The target was a glycosyl transferase family protein from Pseudomonadota, possibly just one domain of it.

Target sequence: MLLAARLLWDKGVGEYIQACRYLLAQGREIRFLLAGSSDLGNPAAIPEDVIRAWVNEGIVEWLGHVSDMRALLGSVDLVVLPSYREGLPTILVEAAACGLPLIATDVPGCREVVTDGADGLLVPVRDARALACAIARLTDDRPLAARLGAAARRKVELFFDERIVTQLTLGVYEELLIDVPRR

Starting nanobody, numbered sequentially along the chain: QVQLQESGGGLVQAGGSLRLSCAASGNIRSILWAGWYRQAPGKERELVAGIDSDGYTSYADSVKGRFTISRDNAKNTVYLQMNSLKPEDTAVYYCAVAAELEDESNPPATYWGQGTQVTVSS

Predicted complex (target, then binder):
Amino acid sequence: MLLAARLLWDKGVGEYIQACRYLLAQGREIRFLLAGSSDLGNPAAIPEDVIRAWVNEGIVEWLGHVSDMRALLGSVDLVVLPSYREGLPTILVEAAACGLPLIATDVPGCREVVTDGADGLLVPVRDARALACAIARLTDDRPLAARLGAAARRKVELFFDERIVTQLTLGVYEELLIDVPRR
Amino acid sequence: QVQLQESGGGLVQAGGSLRLSCAASGNIRSILWAGWYRQAPGKERELVAGIDSDGYTSYADSVKGRFTISRDNAKNTVYLQMNSLKPEDTAVYYCAVAAELEDESNPPATYWGQGTQVTVSS
């Protein structure tokens, strides 16, 4: 299971970690992935030491910056984006294009991509328990997860046509190039 | 926006105790994470203790069993109880608070205190 975003506080990474703890306490055997960088010096970014403390706790596996997001999406079963606010969440559009089931927060930007119960699940923002419940529901009901992922893919292909998907893909490239640490 | 007022530092003999306080003021909706860092002269800043919004705590190995982080949500205040202090605990201690503001035009951010000196004499 994957959260992929710039590691900012408003991406709901804290709620993701809390949900992971609830699920682990239930004895669930789920691999929780966290992809993205912490932008050193950005006050909105989660400090790297905080992320490392979560990794050392054994809650998540931190992948850092991922240069090939398409390959990563091909290796996961579920994508979550529990953001407090979003414009157009390009990671959800990309995950939907891969046929992945989606869990997002019930905020305007995420509602542009996900209709609750039809092509993904929406949870209340800032609600780690609801997030954990939605994750558990999709991990326990694989046929439901598959149906939602297929519906999400059909929606992206129909309502985010070639022009819109191309523009979103170009925006993701520019965002990834900007966010890549210059080494 | 958010101002952090640290207190409780000072000079103490080895084996003694101090309690640091960090009061967060501003139009805070919630504290997402809080922690204490320390930086000794010529060394890198290190995370000493952290506490999540659900109350889960973590500690650096060097302070486990001696330091305890806690928070009072009603007062937006974070505490670090430091017991069995050693000369190697001498550093400037910084409070860090990740907070969401009531004004949603400002994204959640990590705010830093100015630091309080802790000196442990042998």

All structures and binding outcomes here are computed predictions, with no experimental measurements behind them.

## Step 1: position 58

The substitution S58->T changed a CDR2 serine that only grazed target A53. With this change, the binder was predicted to bind less strongly than the starting design, which remained the template.

Threonine rested against target E57, but binder D54 lost its salt bridge to target R21. The extra methyl group may have nudged the loop out of position.

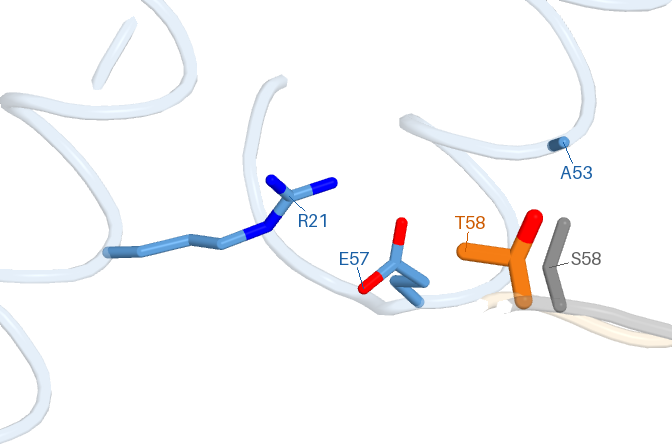
S58->T near target R21, A53 and E57, with the old side chain gray, the new one orange and target residues blue. Each close-up shows one of several predicted models, with close polar atoms joined by dashes; the text follows the consensus of the predictions, so the two can differ.

## Step 2: positions 32, 100 and 110

This step combined L32->A, E100->D and T110->P. In CDR1, L32 had packed against target W9. In CDR3, E100 had lain against target Y84 and R126, forming a salt bridge with the arginine. T110 had hydrogen-bonded to target W9, touched target P47 and made a backbone-to-backbone hydrogen bond with target P43. The predicted consequence was greatly weakened binding, and the template stayed.

No reliable pose emerged. Proline lacks a backbone NH and alanine offers little packing surface, but neither could be singled out as the cause.

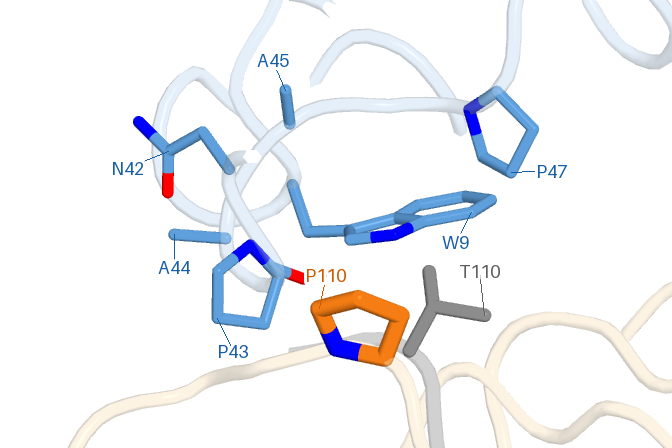
T110->P near target W9, P43 and P47, with the variant laid onto the earlier pose.

## Step 3: position 33

W33->L replaced a CDR1 tryptophan that sat against target W9 and V50. Basically, it pushed predicted binding far downward, and it was dropped.

The variant could not be placed on the target with confidence. Leucine is also hydrophobic, so this patch probably needed the breadth of an aromatic ring.

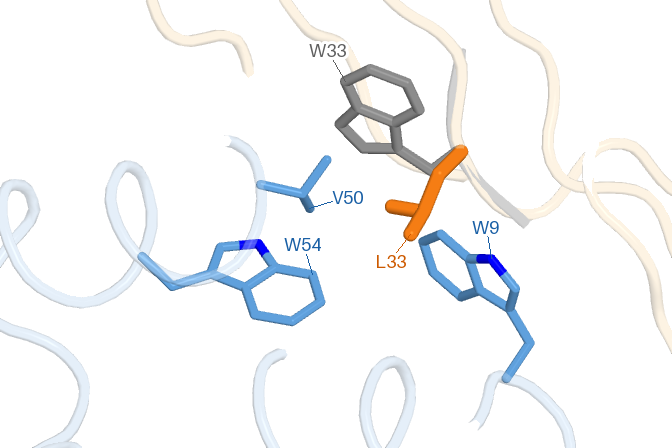
W33->L near target W9, V50 and W54, with the variant laid onto the earlier pose.

## Step 4: position 110

T110->K changed the threonine that contacted target W9, P43 and P47. With lysine there, the binder was expected to bind much less strongly, so the template was unchanged.

The model found no dependable binding arrangement. A long, charged side chain was probably ill suited to a site lined by tryptophan and prolines.

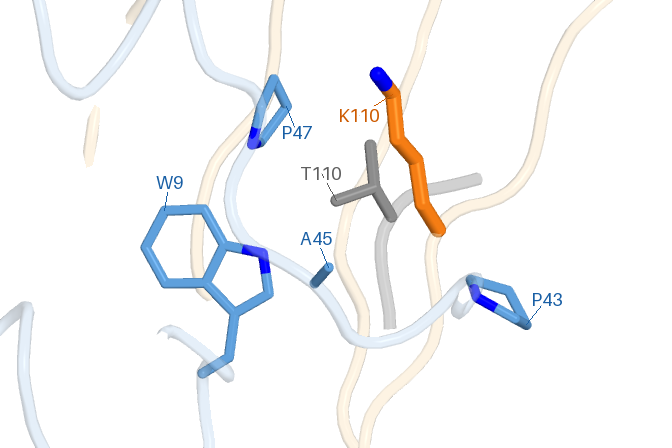
T110->K beside target W9, P43, A45 and P47.

## Step 5: position 53

S53->L replaced a CDR2 serine that hydrogen-bonded to target Q18. The modelled consequence was strengthened binding, and this variant became the template.

Leucine gave up the hydrogen bond and only brushed target E15 and Q18. That bond was apparently dispensable, although such light contacts did not explain the gain.

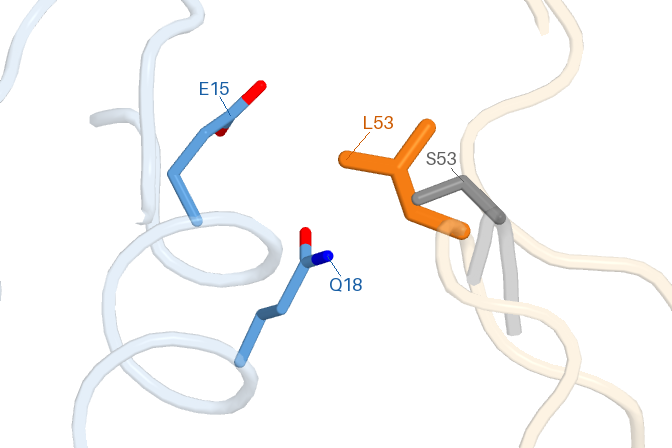
S53->L beside target E15 and Q18.

## Step 6: position 56

Y56->G removed a CDR2 ring that lay against target R21 and E57 and hydrogen-bonded to the glutamate. This left predicted binding about where it was, and the template kept its tyrosine.

Glycine hardly reached target R21, but binder L47 now touched target V50, and binder D54 hydrogen-bonded to target Y22. Either these contacts compensated or the tyrosine had contributed little.

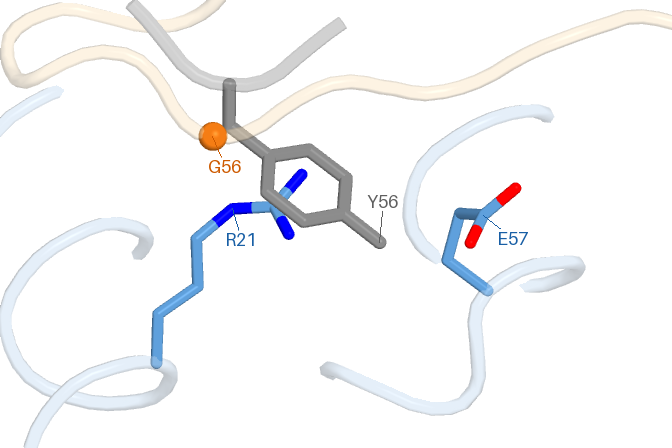
Y56->G beside target R21 and E57.

## Step 7: positions 54, 98 and 105

D54->L in CDR2 came with A98->S and S105->K in CDR3. D54 had packed against target Q18 and A98 against target W9, while S105 had skimmed target R85. So altered, the binder was predicted to bind far less strongly, and none of the substitutions was kept.

L54 touched target Q18 and Y22, S98 added a hydrogen bond to target W9, and K105 had no lasting contact. Binder D52 also gained a hydrogen bond to target Q18. Removing an acid near target R21 or adding a positive charge near target R85 could have hurt, but the effects were inseparable.

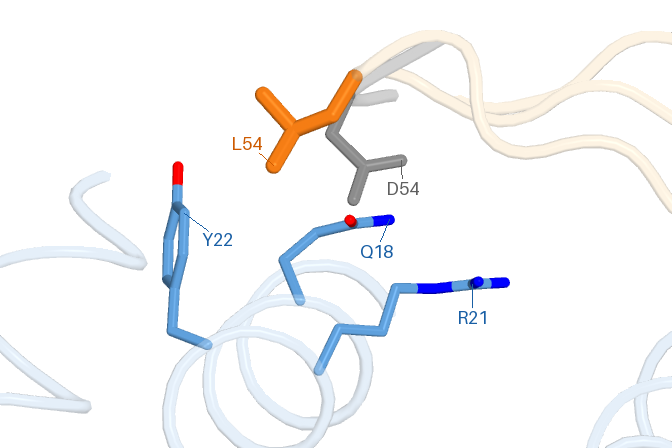
D54->L beside target Q18, R21 and Y22.

## Step 8: position 98

A98->V enlarged the alanine that rested on target W9. Its computed consequence was sharply weakened binding, so alanine stayed.

Valine still touched target W9, but binder T110 lost its hydrogen bond to that residue. The branched side chain probably crowded the tryptophan and disturbed the fit around it.

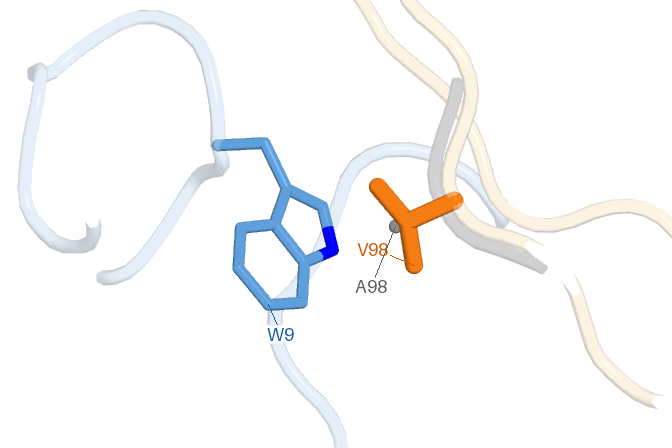
A98->V beside target W9.

## Step 9: positions 32, 53 and 104

This step joined L32->I, L53->V and E104->K. L32 had packed against target W9, L53 had brushed target E15 and Q18, and E104 in CDR3 had a backbone hydrogen bond with target R85. Together they drove predicted binding steeply downward and were discarded.

I32 reached both target W9 and Y84, V53 lost steady contact, and K104 merely grazed target R85. Binder D54 gained a hydrogen bond to target Y22, while binder P108 came off target W9. Reversing the charge beside an arginine was a plausible cause, though it was not tested alone.

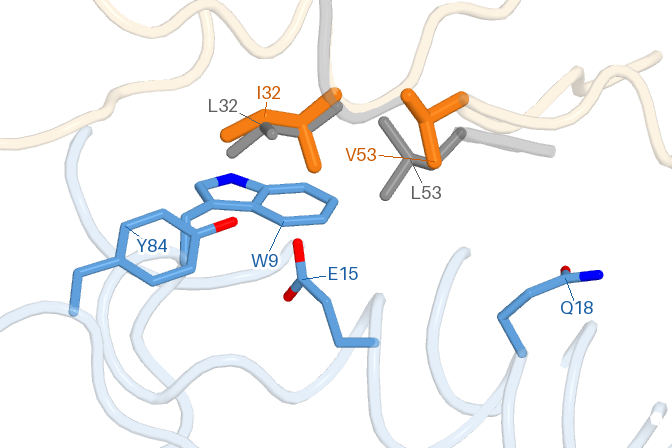
L32->I and L53->V with target W9, E15, Q18 and Y84.

## Step 10: positions 100, 109 and 110

E100->D, A109->S and T110->I all fell in CDR3. E100 had contacted target Y84 and formed a salt bridge with target R126, A109 had touched target P43, and T110 had hydrogen-bonded to target W9 and the backbone of target P43. With these substitutions, the binder was expected to bind more strongly, and all were carried into the template.

D100 kept the salt bridge without the packing, and S109 still touched target P43. I110 lost the bond to target W9 but kept the backbone bond and packed against target P47. Isoleucine shares threonine's branching next to the backbone and may have suited the nonpolar surroundings better, but the credit belonged to the set.

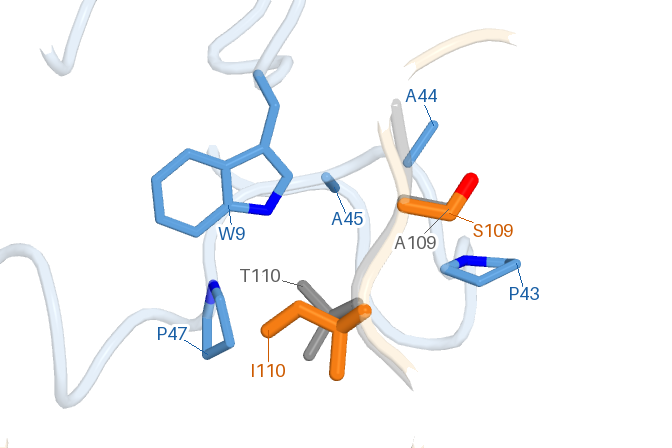
T110->I and A109->S beside target W9, P43, A44 and P47.

## Step 11: positions 106, 109 and 110

N106->Q, S109->A and I110->W again changed CDR3. N106 had no stable target contact, S109 had touched target P43, and I110 had packed against target P47 and bonded to the backbone of target P43. The predicted consequence was weakened binding, and the template stood.

Q106 remained out of contact and A109 stayed on target P43. W110 kept the backbone bond and spread across target W9, P43, P47 and V50. Binder D52, however, lost a hydrogen bond to target W54 and moved away from the like charge of target E57. The large ring may have shifted the whole binder, offsetting its wider contact.

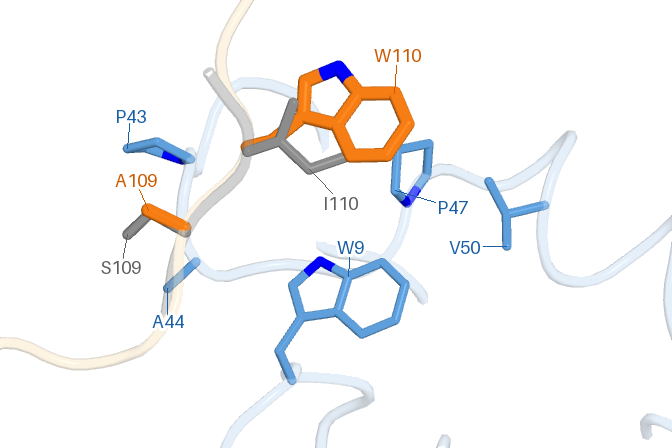
I110->W and S109->A beside target W9, P43, P47 and V50.

## Step 12: positions 32, 98 and 110

L32->I and A98->S changed residues that packed against target W9, while I110->L changed the one contacting target P43 and P47. Basically, the combination sent modelled binding far downward, and it was set aside.

I32 added contact with target Y84, and S98 hydrogen-bonded to target W9. L110 kept the backbone bond but lost target P47, and binder D52 drew away from target E57. I32 and S98 had each appeared in an earlier steep decline, so the loss could not be pinned on leucine.

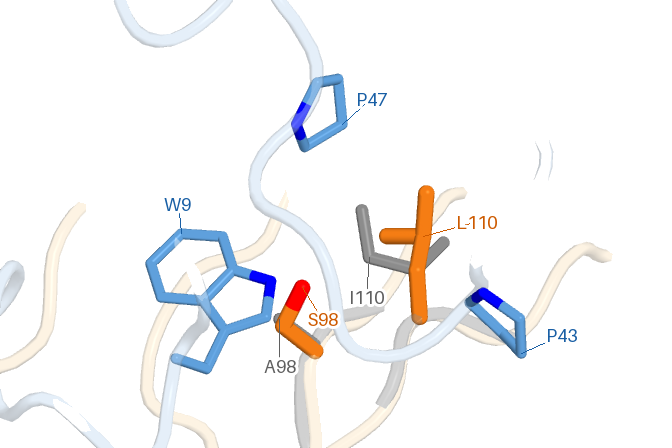
I110->L and A98->S beside target W9, P43 and P47.

## Step 13: positions 33, 56 and 110

This step combined W33->Y, Y56->I and I110->A. W33 had packed against target W9 and V50, Y56 had contacted target R21 and E57, and I110 had engaged target P43 and P47. The resulting binder was predicted to bind much less strongly and did not replace the template.

Y33 kept tryptophan's partners, I56 retained only target R21, and A110 kept only the backbone bond. Binder L53 and D54 gained contacts with target Q18, as did binder D100 with target Y84. However, framework Y37 let go of target D49, and binder E104 lost its bond to target R85. Shrinking several side chains at once may have reseated the binder.

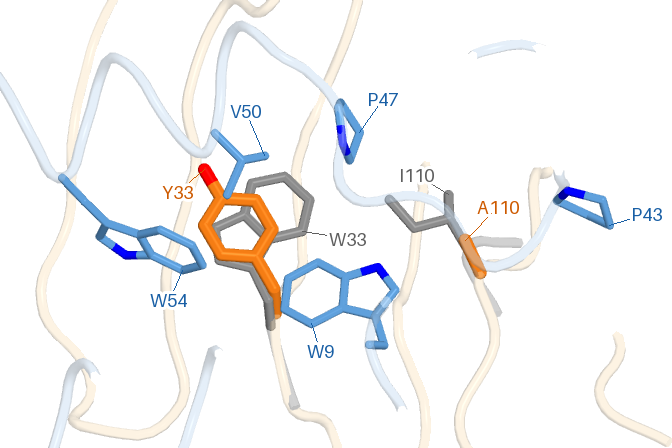
I110->A and W33->Y beside target W9, P43, P47 and V50.

## Step 14: position 53

L53->N replaced the leucine, which in this template rested against target E15. The computed consequence was essentially preserved binding, and leucine was retained.

Asparagine made no persistent target contact. Since a polar residue did about as well, hydrophobic packing was unlikely to be the whole reason for leucine's earlier advantage over serine.

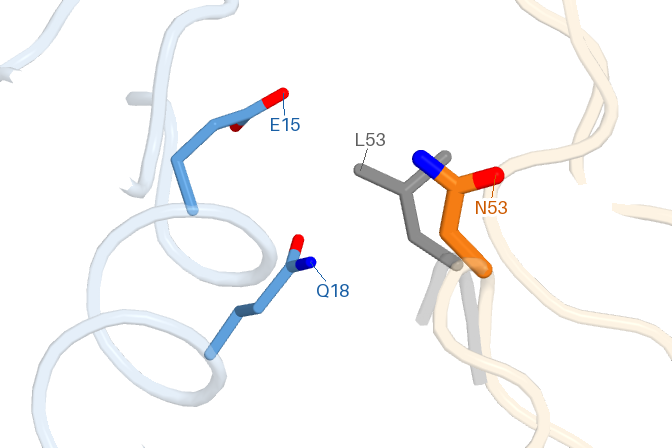
L53->N beside target E15 and Q18.

## Step 15: positions 100, 104 and 108

D100->S, E104->Q and P108->Y altered CDR3. D100 had formed the salt bridge with target R126, E104 had a backbone hydrogen bond with target R85, and P108 had nestled against target W9, D10 and Y84. This pushed predicted binding far downward, leaving the template as it was.

No trustworthy pose was obtained. Neutralizing acids near target arginines could have been responsible, as could swapping a compact, rigid proline for a bulky ring.

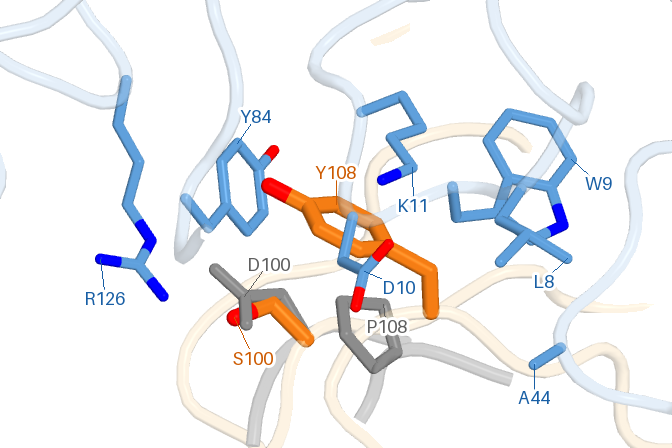
P108->Y and D100->S near target W9, D10, Y84 and R126, with the variant laid onto the earlier pose.

## Step 16: position 110

I110->Y replaced the isoleucine that touched target P47 and bonded to the backbone of target P43. With tyrosine there, the binder was expected to bind far less strongly, so isoleucine stayed.

Tyrosine kept both interactions and also reached target W9, while binder L53 gained contact with target Q18. The contacts did not account for the loss. As with tryptophan, a bulky ring may have fitted less comfortably than a compact, branched side chain.

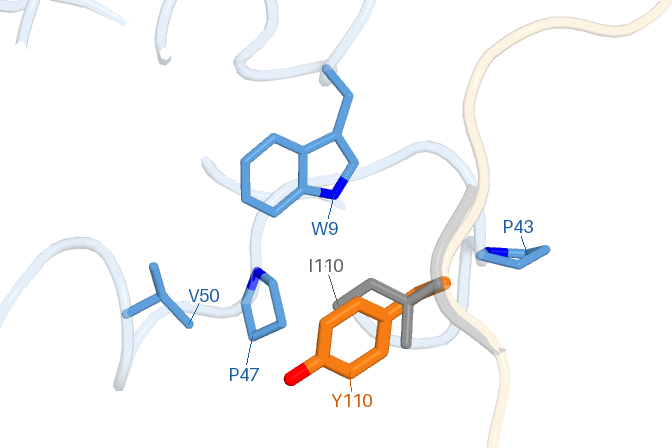
I110->Y beside target W9, P43, P47 and V50.

## Step 17: position 56

Y56->E changed the tyrosine that lay against target R21 and hydrogen-bonded to target E57. The predicted consequence was roughly preserved binding, and the template was kept.

Glutamate touched target R21 but sat near the like charge of target E57, and binder D52 gained packing against target W54. Together with the glycine result, this suggested a tolerant position.

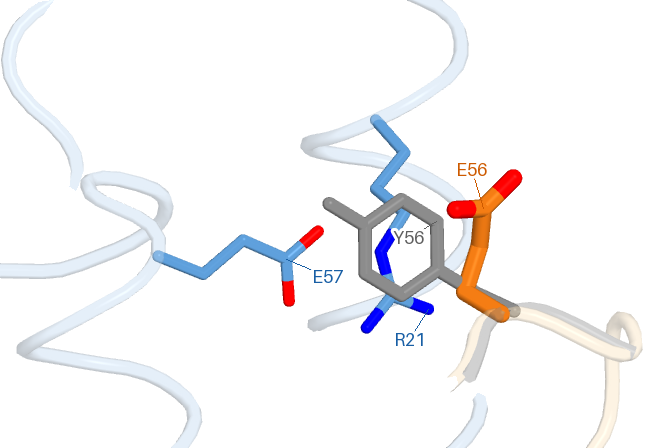
Y56->E beside target R21 and E57.

## What the target favored

The best design was the template from step 10, carrying S53->L, E100->D, A109->S and T110->I. It had a confidently modelled interface and was predicted to bind far more strongly than the starting nanobody.

Final sequence: QVQLQESGGGLVQAGGSLRLSCAASGNIRSILWAGWYRQAPGKERELVAGIDLDGYTSYADSVKGRFTISRDNAKNTVYLQMNSLKPEDTAVYYCAVAADLEDESNPPSIYWGQGTQVTVSS

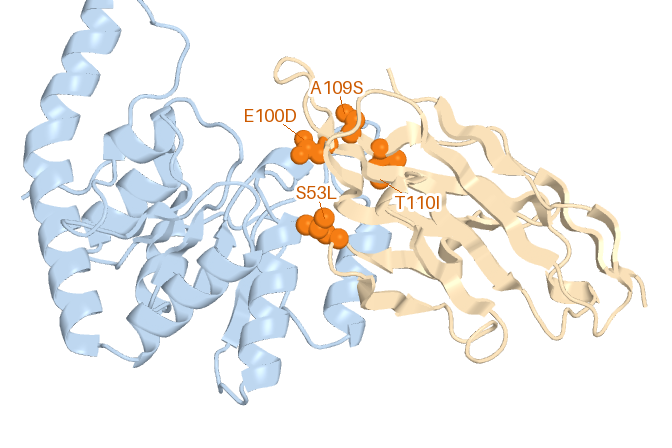
The final complex, with the target pale blue, the binder pale orange and the side chains that differ from the start as orange spheres.

The predictions favored a close fit around target W9, supplied by binder L32, W33, A98 and P108. Single substitutions gave the clearest support for tryptophan at 33 and a small alanine at 98. Against the target loop carrying P43 and P47, binder position 110 did best with a compact side chain branched next to the backbone, threonine or isoleucine, and a backbone hydrogen bond to target P43.

Around this core, the favored designs kept acids near target arginines: binder D100 by R126, E104 by R85, and D52 and D54 by R21. These roles were less certain, because none was tested alone, and neither was the contact of framework Y37 and L47 with target D49. Binder position 53 accepted leucine or asparagine, and position 56 accepted tyrosine, glycine or glutamate.

The predictions argued against leucine at binder position 33, threonine at 58, valine at 98, and lysine or aromatic bulk at 110. Extra contacts alone were a poor guide, and preserving the fit around target W9 appeared to matter more.